# Designing a minibinder against a phage tail assembly protein

The surface covered by this 93-residue minibinder is a largely helical face of a phage tail assembly protein from Campylobacterota, possibly a single domain of that protein. All structures and binding effects described here are computed, not measured.

Target sequence: MKEQNVKHIKLTNSKTVTMRAPKVGDLRAIKGVQDEEERELALIANLTGLTQDELDEMELKEYRKLQAALMELGGFLERPGATF

Starting binder: NARARRRRFFFLFDRIRLLRAVMEAIRRGASSEEMLAALARELKEQNGDSDEETVTETLEELIEFMEEVADPDNEDKQRLLKALREILRAARA

Predicted complex (target, then binder):
């Protein structure tokens, strides 16, 4: 079974967060959000099912793991100019 | 508000810009010193001011991040990771 469009992120409190790969629709959904920080948080919330309150309570070290997963799933570094 | 701006420093979109500045320098055949300058310039644009300690800490964070995301088989990511390590060594010398 291929699971290359999903990542499971284990947090330090034994909680596991699952992130799916971003689709075109996910990028379109955040296009109207002007603030780059809010766009990133909205994208991650949509891909993981976490609420903004849950993200706000995350330690930066754990949030960094979500960023790493998004980088891998989204391929943003491989495509010059790609962003969200 | 300086605290809000330091919080934005941790966002992925800022990391991507920093990494791309180094990747572009690599593509041009830049030296380690030139790559360091490109990174520092981008960091200064993001933060307003960046001293030598801040640049070094940023390099350390980027290396840790790339170690998590760099597939051993991805030649471009491995080249970037190697360059970041060379830049860090140069910054500490």

The target presents a hydrophobic patch (L70, M71, F76, L77 and F84), bordered by acidic E36, E37 and E40 and by polar Q67 and basic R64. The binder meets it mainly with helices 1 and 3 and the loop before helix 1. Each trial mutates the template, the best binder so far, and is compared with it.

## Trial 1: F13M/E64L/K77D

When F13M/E64L/K77D is introduced into the template, predicted binding is weakened. Binder residue 13, in helix 1, leaves target E36, E37 and E40 to pack against target T83 and F84. E64L and K77D remove salt bridges to target R64 and E78, respectively. These losses may explain the decline, but the mutations are not separated. The template is unchanged.

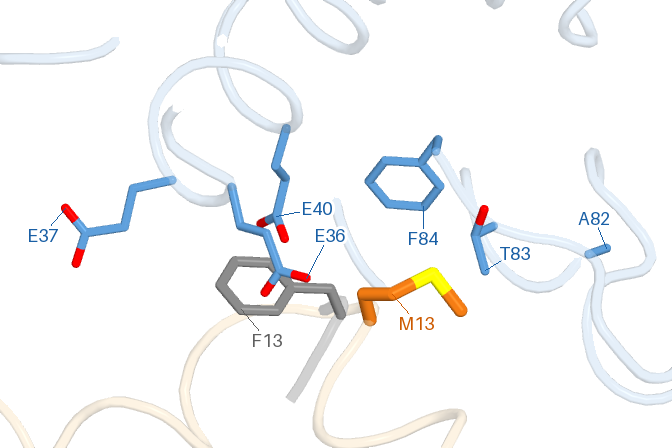
F13M beside target E36, E37, E40, T83 and F84, with the old side chain gray, the new one orange and target residues blue. Here and below, any dashes link polar atoms that lie close in one sampled model; a bond that most other predictions lack is treated as absent in the text.

## Trial 2: M66E

Once the M66E variant is considered, binding is expected to fall sharply, and no reliable pose emerges. Binder M66, in helix 3, rests against target L77. A carboxylate is probably costly in this nonpolar setting, and might also disturb the binder's fold. Methionine stays.

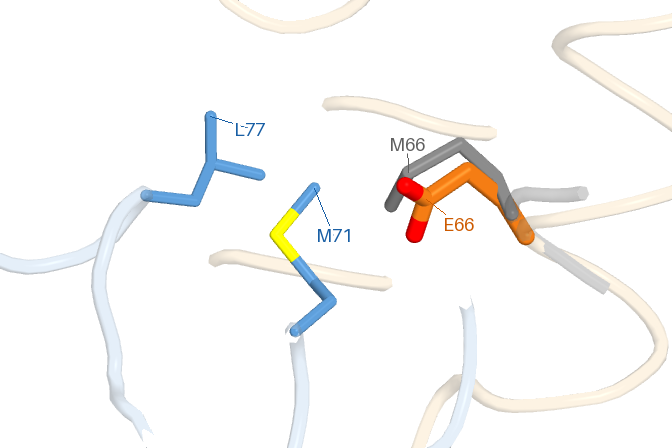
M66E near target M71 and L77, with the variant laid onto the earlier design's pose.

## Trial 3: F10H/I16Y/E68N

Owing to F10H/I16Y/E68N, the complex is predicted to weaken greatly, leaving its arrangement uncertain. In the template, the backbone of binder F10 hydrogen-bonds to target Q67, binder I16 contacts target M71 and F76, and binder E68 pairs with target R64. Tyrosine may crowd the hydrophobic patch, although any of the changes could contribute. None is kept.

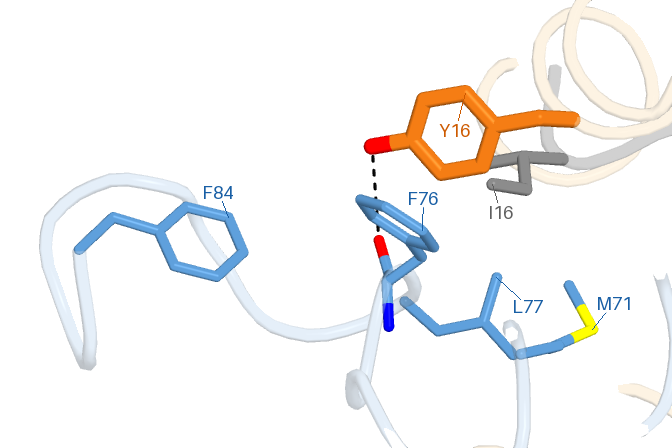
I16Y with target M71, F76, L77 and F84.

## Trial 4: R17T

With R17T in the template, predicted binding is weakened. Binder R17 reaches from helix 1 to form a salt bridge with target E36, whereas the short, neutral threonine finds no lasting partner. This single change suggests that the acidic border rewards a long, positive side chain. Arginine stays.

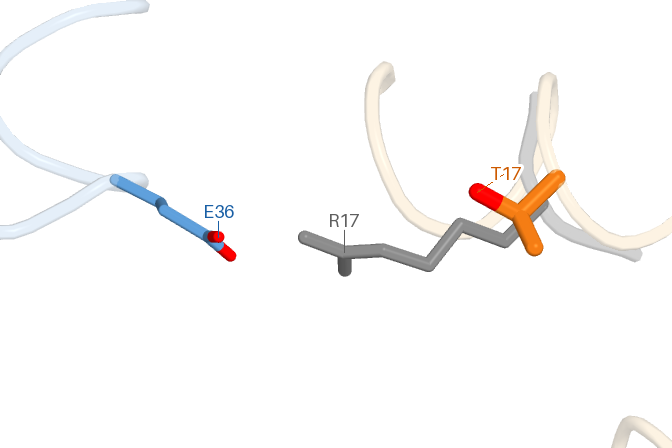
R17T and target E36.

## Trial 5: F11G/F13G

For the F11G/F13G variant, binding is expected to stay about level with the template. Binder F11 lies against target E37, E40 and L41, and binder F13 against target E36 and E37. The glycines only graze the surface. Aromatic rings apparently earn little on this mostly acidic stretch, but removing them brings no clear gain, so the template stands.

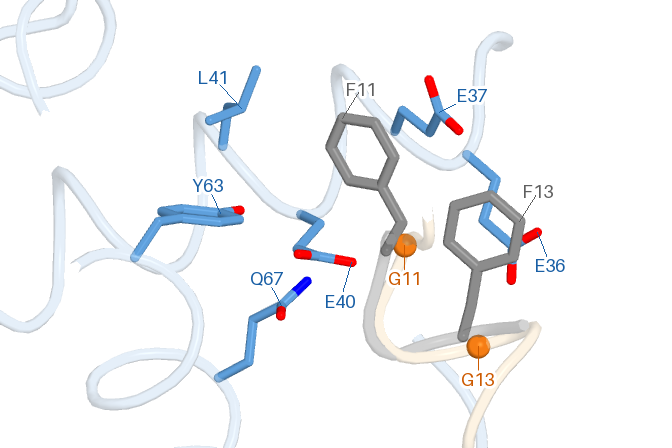
F11G/F13G with target E36, E37, E40, L41, Y63 and Q67.

## Trial 6: F13M

Owing to F13M, the modelled complex strengthens. Binder residue 13 again trades the acidic border for target T83 and F84, where a flexible, nonpolar chain is plausibly better suited. Binder R20 gains contact with target P80, binder K77 switches from target E78 to E72, and binder M66 loses contact with target L77. This variant becomes the template, and the decline in trial 1 now points to E64L, K77D or their combination.

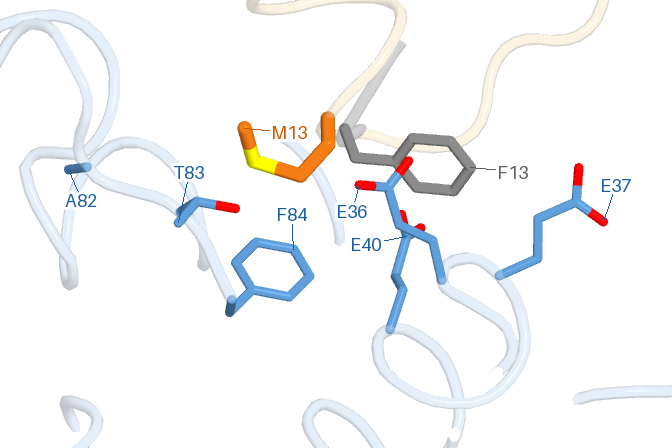
F13M with target E36, E37, E40, A82, T83 and F84.

## Trial 7: F11K/L12A/V69R

When F11K/L12A/V69R is introduced, predicted binding is greatly weakened, with no dependable placement of the binder. Binder L12 normally nestles among target Q67, L70, M71 and F84, which alanine is probably too small to match. V69R puts a charge where valine met target A68, M71 and E72. Since binder F11 was dispensable in trial 5, these two changes are the stronger suspects. The variant is discarded.

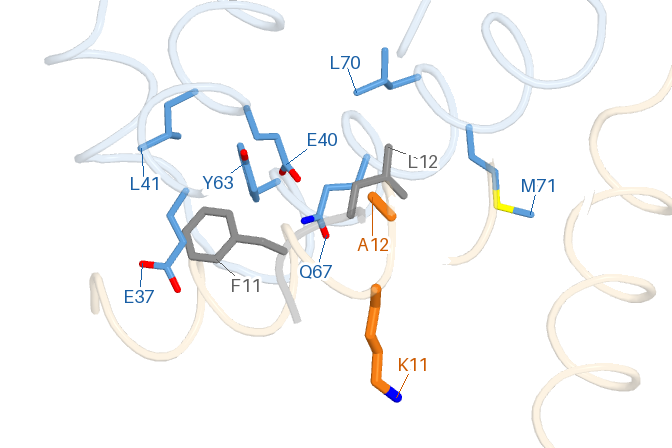
L12A and F11K with target E37, E40, L41, Y63, Q67, L70 and M71.

## Trial 8: F9V/R27M/K77L

Once F9V/R27M/K77L is considered, binding is expected to decrease steeply. Binder F9, in the loop, lies against target L60, Y63 and Q67, and valine holds none of these contacts. K77L exchanges the salt bridge to target E72 for packing against target L77, while binder residue 27 has no stable contact in either form. Losing the ring may matter, though its effect is not isolated. The template remains.

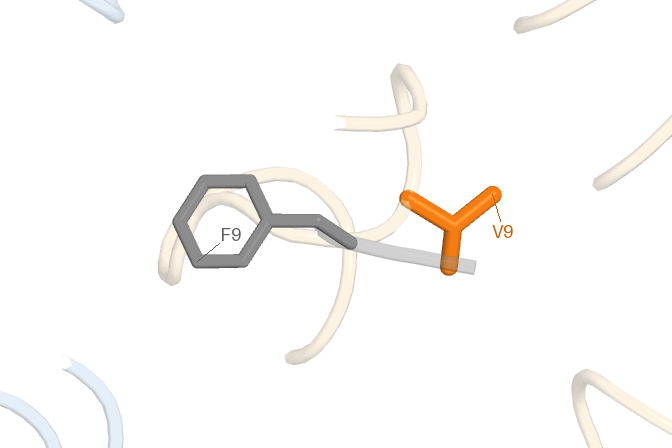
F9V with the old binder laid onto the new pose, and no target residue close enough to be drawn.

## Trial 9: M13L

With M13L, the complex is predicted to hold about as well as before. Binder L13 keeps the contact with target F84 and touches target E36 in place of T83. Either aliphatic side chain seems adequate here, perhaps because both reach that aromatic ring. Methionine is retained.

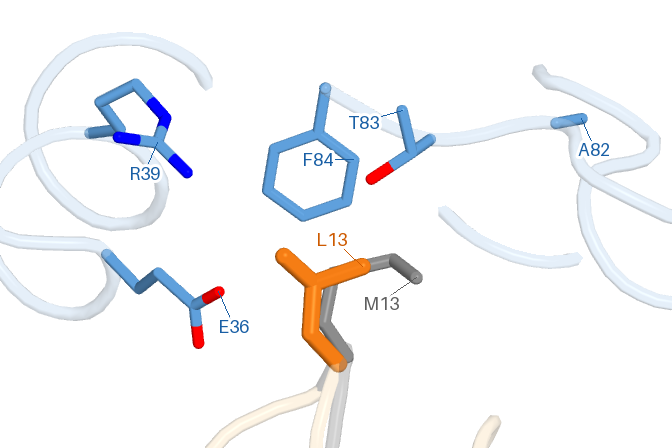
M13L with target E36, R39, A82, T83 and F84.

## Trial 10: R15K/E68I/D71K

When R15K/E68I/D71K enters the template, predicted binding is improved. Binder K15 preserves the hydrogen bond to target Q67 and still sits near the like-charged target R64. Binder E68 now only brushes target K65, whereas isoleucine packs against target R64 and A68. Binder K71 approaches target K7, another like charge. The added packing is a plausible source of the gain, though unproven, and all three mutations are carried forward.

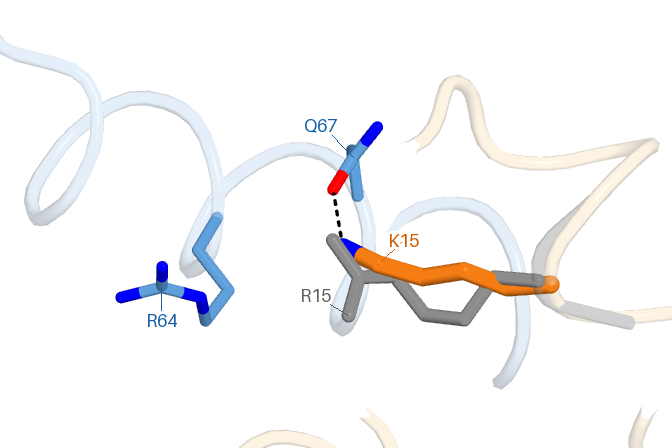
R15K with target R64 and Q67.

## Trial 11: I16V

For the I16V variant, binding is expected to stay level with the template. Valine is one carbon shorter but still contacts target M71 and F76, so this part of the patch appears to accept either branched side chain. The binder keeps isoleucine.

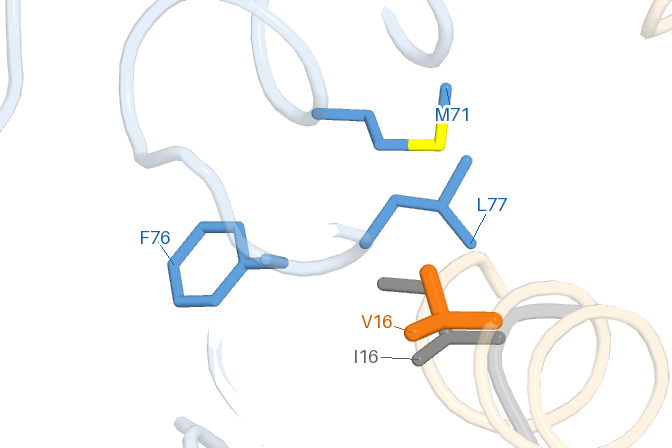
I16V with target M71, F76 and L77.

## Trial 12: F10W/K15M/L19E

Owing to F10W/K15M/L19E, the modelled complex weakens markedly. Binder W10 adds packing against target L60 and Y63, but binder M15 loses the hydrogen bond to target Q67. L19E replaces a nonpolar contact with target L77 by a negative charge near target E78. Binder L12 also slips off target M71 and F84. The new tryptophan contacts apparently cannot offset this disruption, and the variant is dropped.

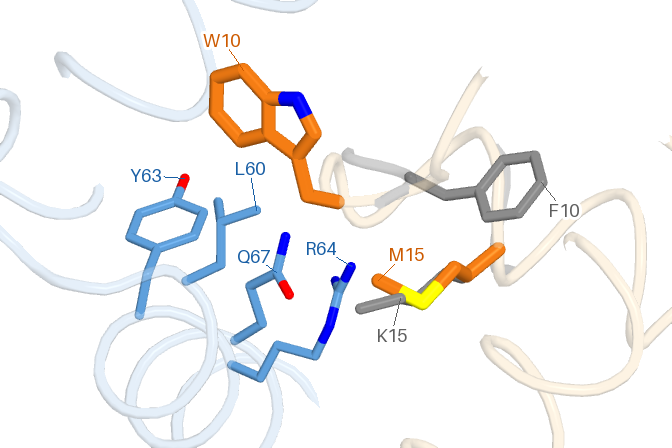
F10W and K15M with target L60, Y63, R64 and Q67.

## Trial 13: R20Q

When R20Q is introduced, predicted binding is left essentially unchanged. Binder R20 hydrogen-bonds to the backbone of target F76, R79 and A82, and glutamine to that of target F76, L77 and R79. Hydrogen bonding therefore seems to matter more here than charge. Arginine remains in the template.

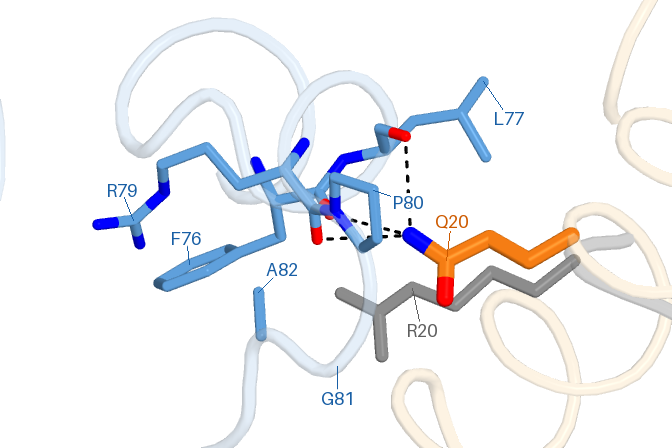
R20Q with target F76, L77, R79, P80, G81 and A82.

## Trial 14: F10L/E64L

Once F10L/E64L is considered, binding is expected to increase. Binder L10 keeps the backbone hydrogen bond to target Q67. Binder L64 gives up the salt bridge to target R64 but still packs against it, while binder F65 and I68 gain contacts with target R64 and K65, respectively. The long stems of these basic residues can evidently serve as nonpolar surface. Both mutations join the template. E64L also appeared in trial 1, so either its effect depends on context or K77D caused that decline.

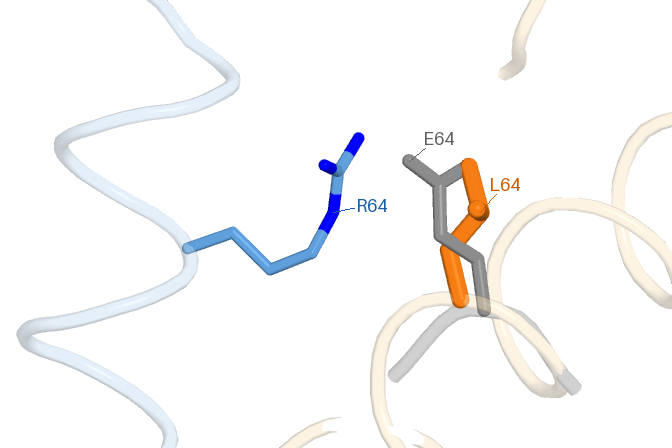
E64L and target R64.

## Trial 15: F9V/K15A/L80D

With F9V/K15A/L80D, the complex is predicted to weaken severely, and no trustworthy pose is found. F9V removes the ring that meets target L60 and Y63, K15A removes a hydrogen-bond donor to target Q67, and L80D places an acid in helix 4 near target L77. The first two echo trials 8 and 12, though neither is tested alone. The template is kept.

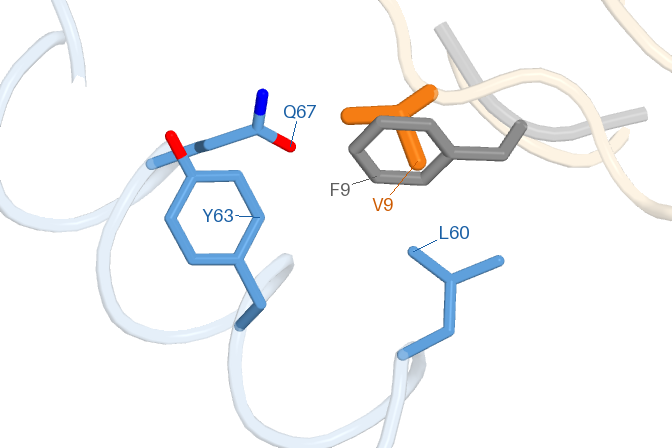
F9V with target L60, Y63 and Q67.

## Trial 16: L12F/F65Y

When L12F/F65Y is introduced, predicted binding is weakened. Binder F12 keeps the leucine's contacts and adds packing against target E40 and F76. Binder Y65 gains a hydrogen bond to the backbone of target Q67 but loses contact with target R64. The contacts do not readily explain the decline, although the larger side chains may fit less comfortably. Neither is adopted.

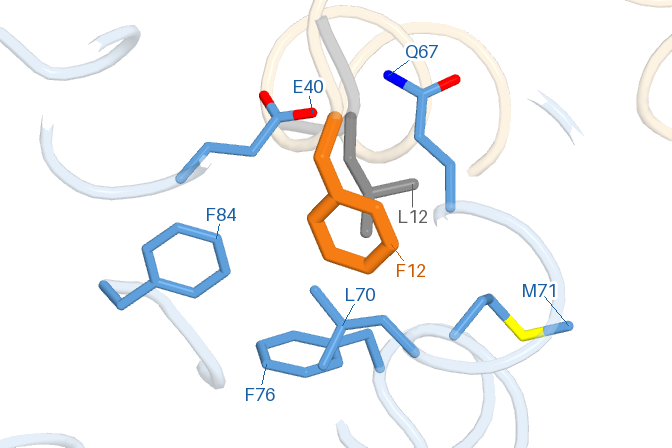
L12F with target E40, Q67, L70, M71, F76 and F84.

## Trial 17: R7P/F65I/V69A

For the R7P/F65I/V69A variant, binding is expected to increase. Binder I65 retains the ring's contacts with target R64, Q67, A68 and M71, while binder A69 touches only target E72. Binder L19 now reaches target M71, and binder M66 regains target L77. Smaller side chains may let helix 3 settle more closely. Binder residue 7 makes no lasting contact either way, though proline could stiffen its loop. All three pass into the template.

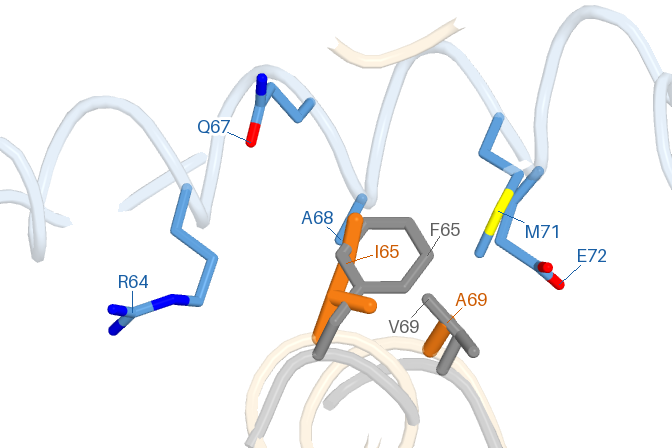
F65I and V69A with target R64, Q67, A68, M71 and E72.

## Trial 18: L12R/I16V/I68T

Owing to L12R/I16V/I68T, the predicted complex weakens greatly, and the binder cannot be placed with confidence. L12R directs a charge toward target L70, M71 and F84, and I68T shrinks a side chain that contacts target R64, K65 and A68. I16V alone was neutral in trial 11, making the other two the likelier causes. The template stands.

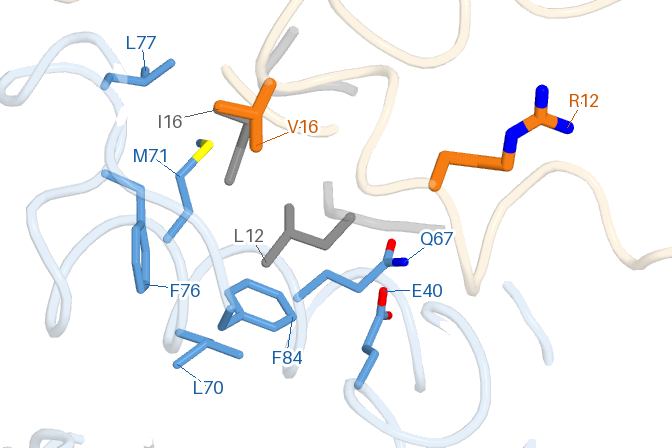
L12R and I16V near target E40, Q67, L70, M71, F76, L77 and F84, with the variant laid onto the earlier design's pose.

## The final design

The best design comes from trial 17 and carries R7P/F10L/F13M/R15K/E64L/F65I/E68I/V69A/D71K. It is predicted to bind far better than the starting binder, through a confidently modelled interface.

Final binder: NARARRPRFLFLMDKIRLLRAVMEAIRRGASSEEMLAALARELKEQNGDSDEETVTETLEELILIMEIAAKPDNEDKQRLLKALREILRAARA

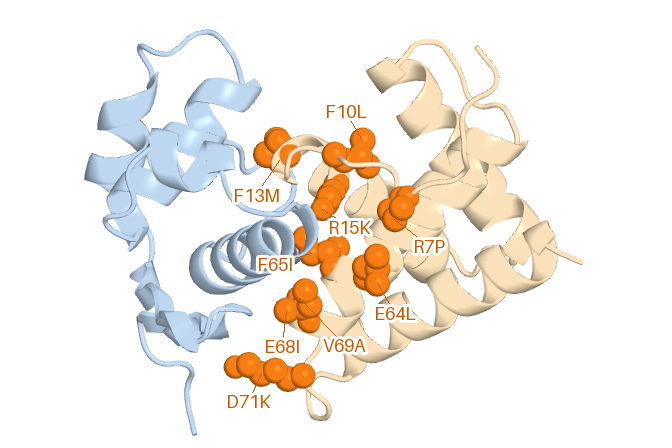
The final complex, with the target pale blue, the binder pale orange and side chains that differ from the start as orange spheres.

## What this target wants from a binder

The predictions favor medium-sized nonpolar side chains over the target's hydrophobic patch: leucine at binder positions 12 and 19, isoleucine or valine at 16, methionine at 66, and methionine or leucine at 13 to reach target F84. Along helix 3, they favor binder L64, I65 and I68 against target R64 and its neighbors, together with a small A69, although these arrived in combinations.

Around this core, the models favor binder R17 opposite target E36, lysine or arginine at binder position 15 for target Q67, and arginine or glutamine at position 20 for the target backbone near R79. Binder F9, against target L60 and Y63, and binder K77, near target E72 and E78, also appear worth keeping, whereas the ring of binder F11 seems optional.

The main thing to avoid is charge facing the hydrophobic patch, shown most directly by M66E and suggested at binder positions 12, 19 and 69. Extra bulk at positions 12, 16 and 65 also appears only in variants predicted to bind less well, even where it adds contacts.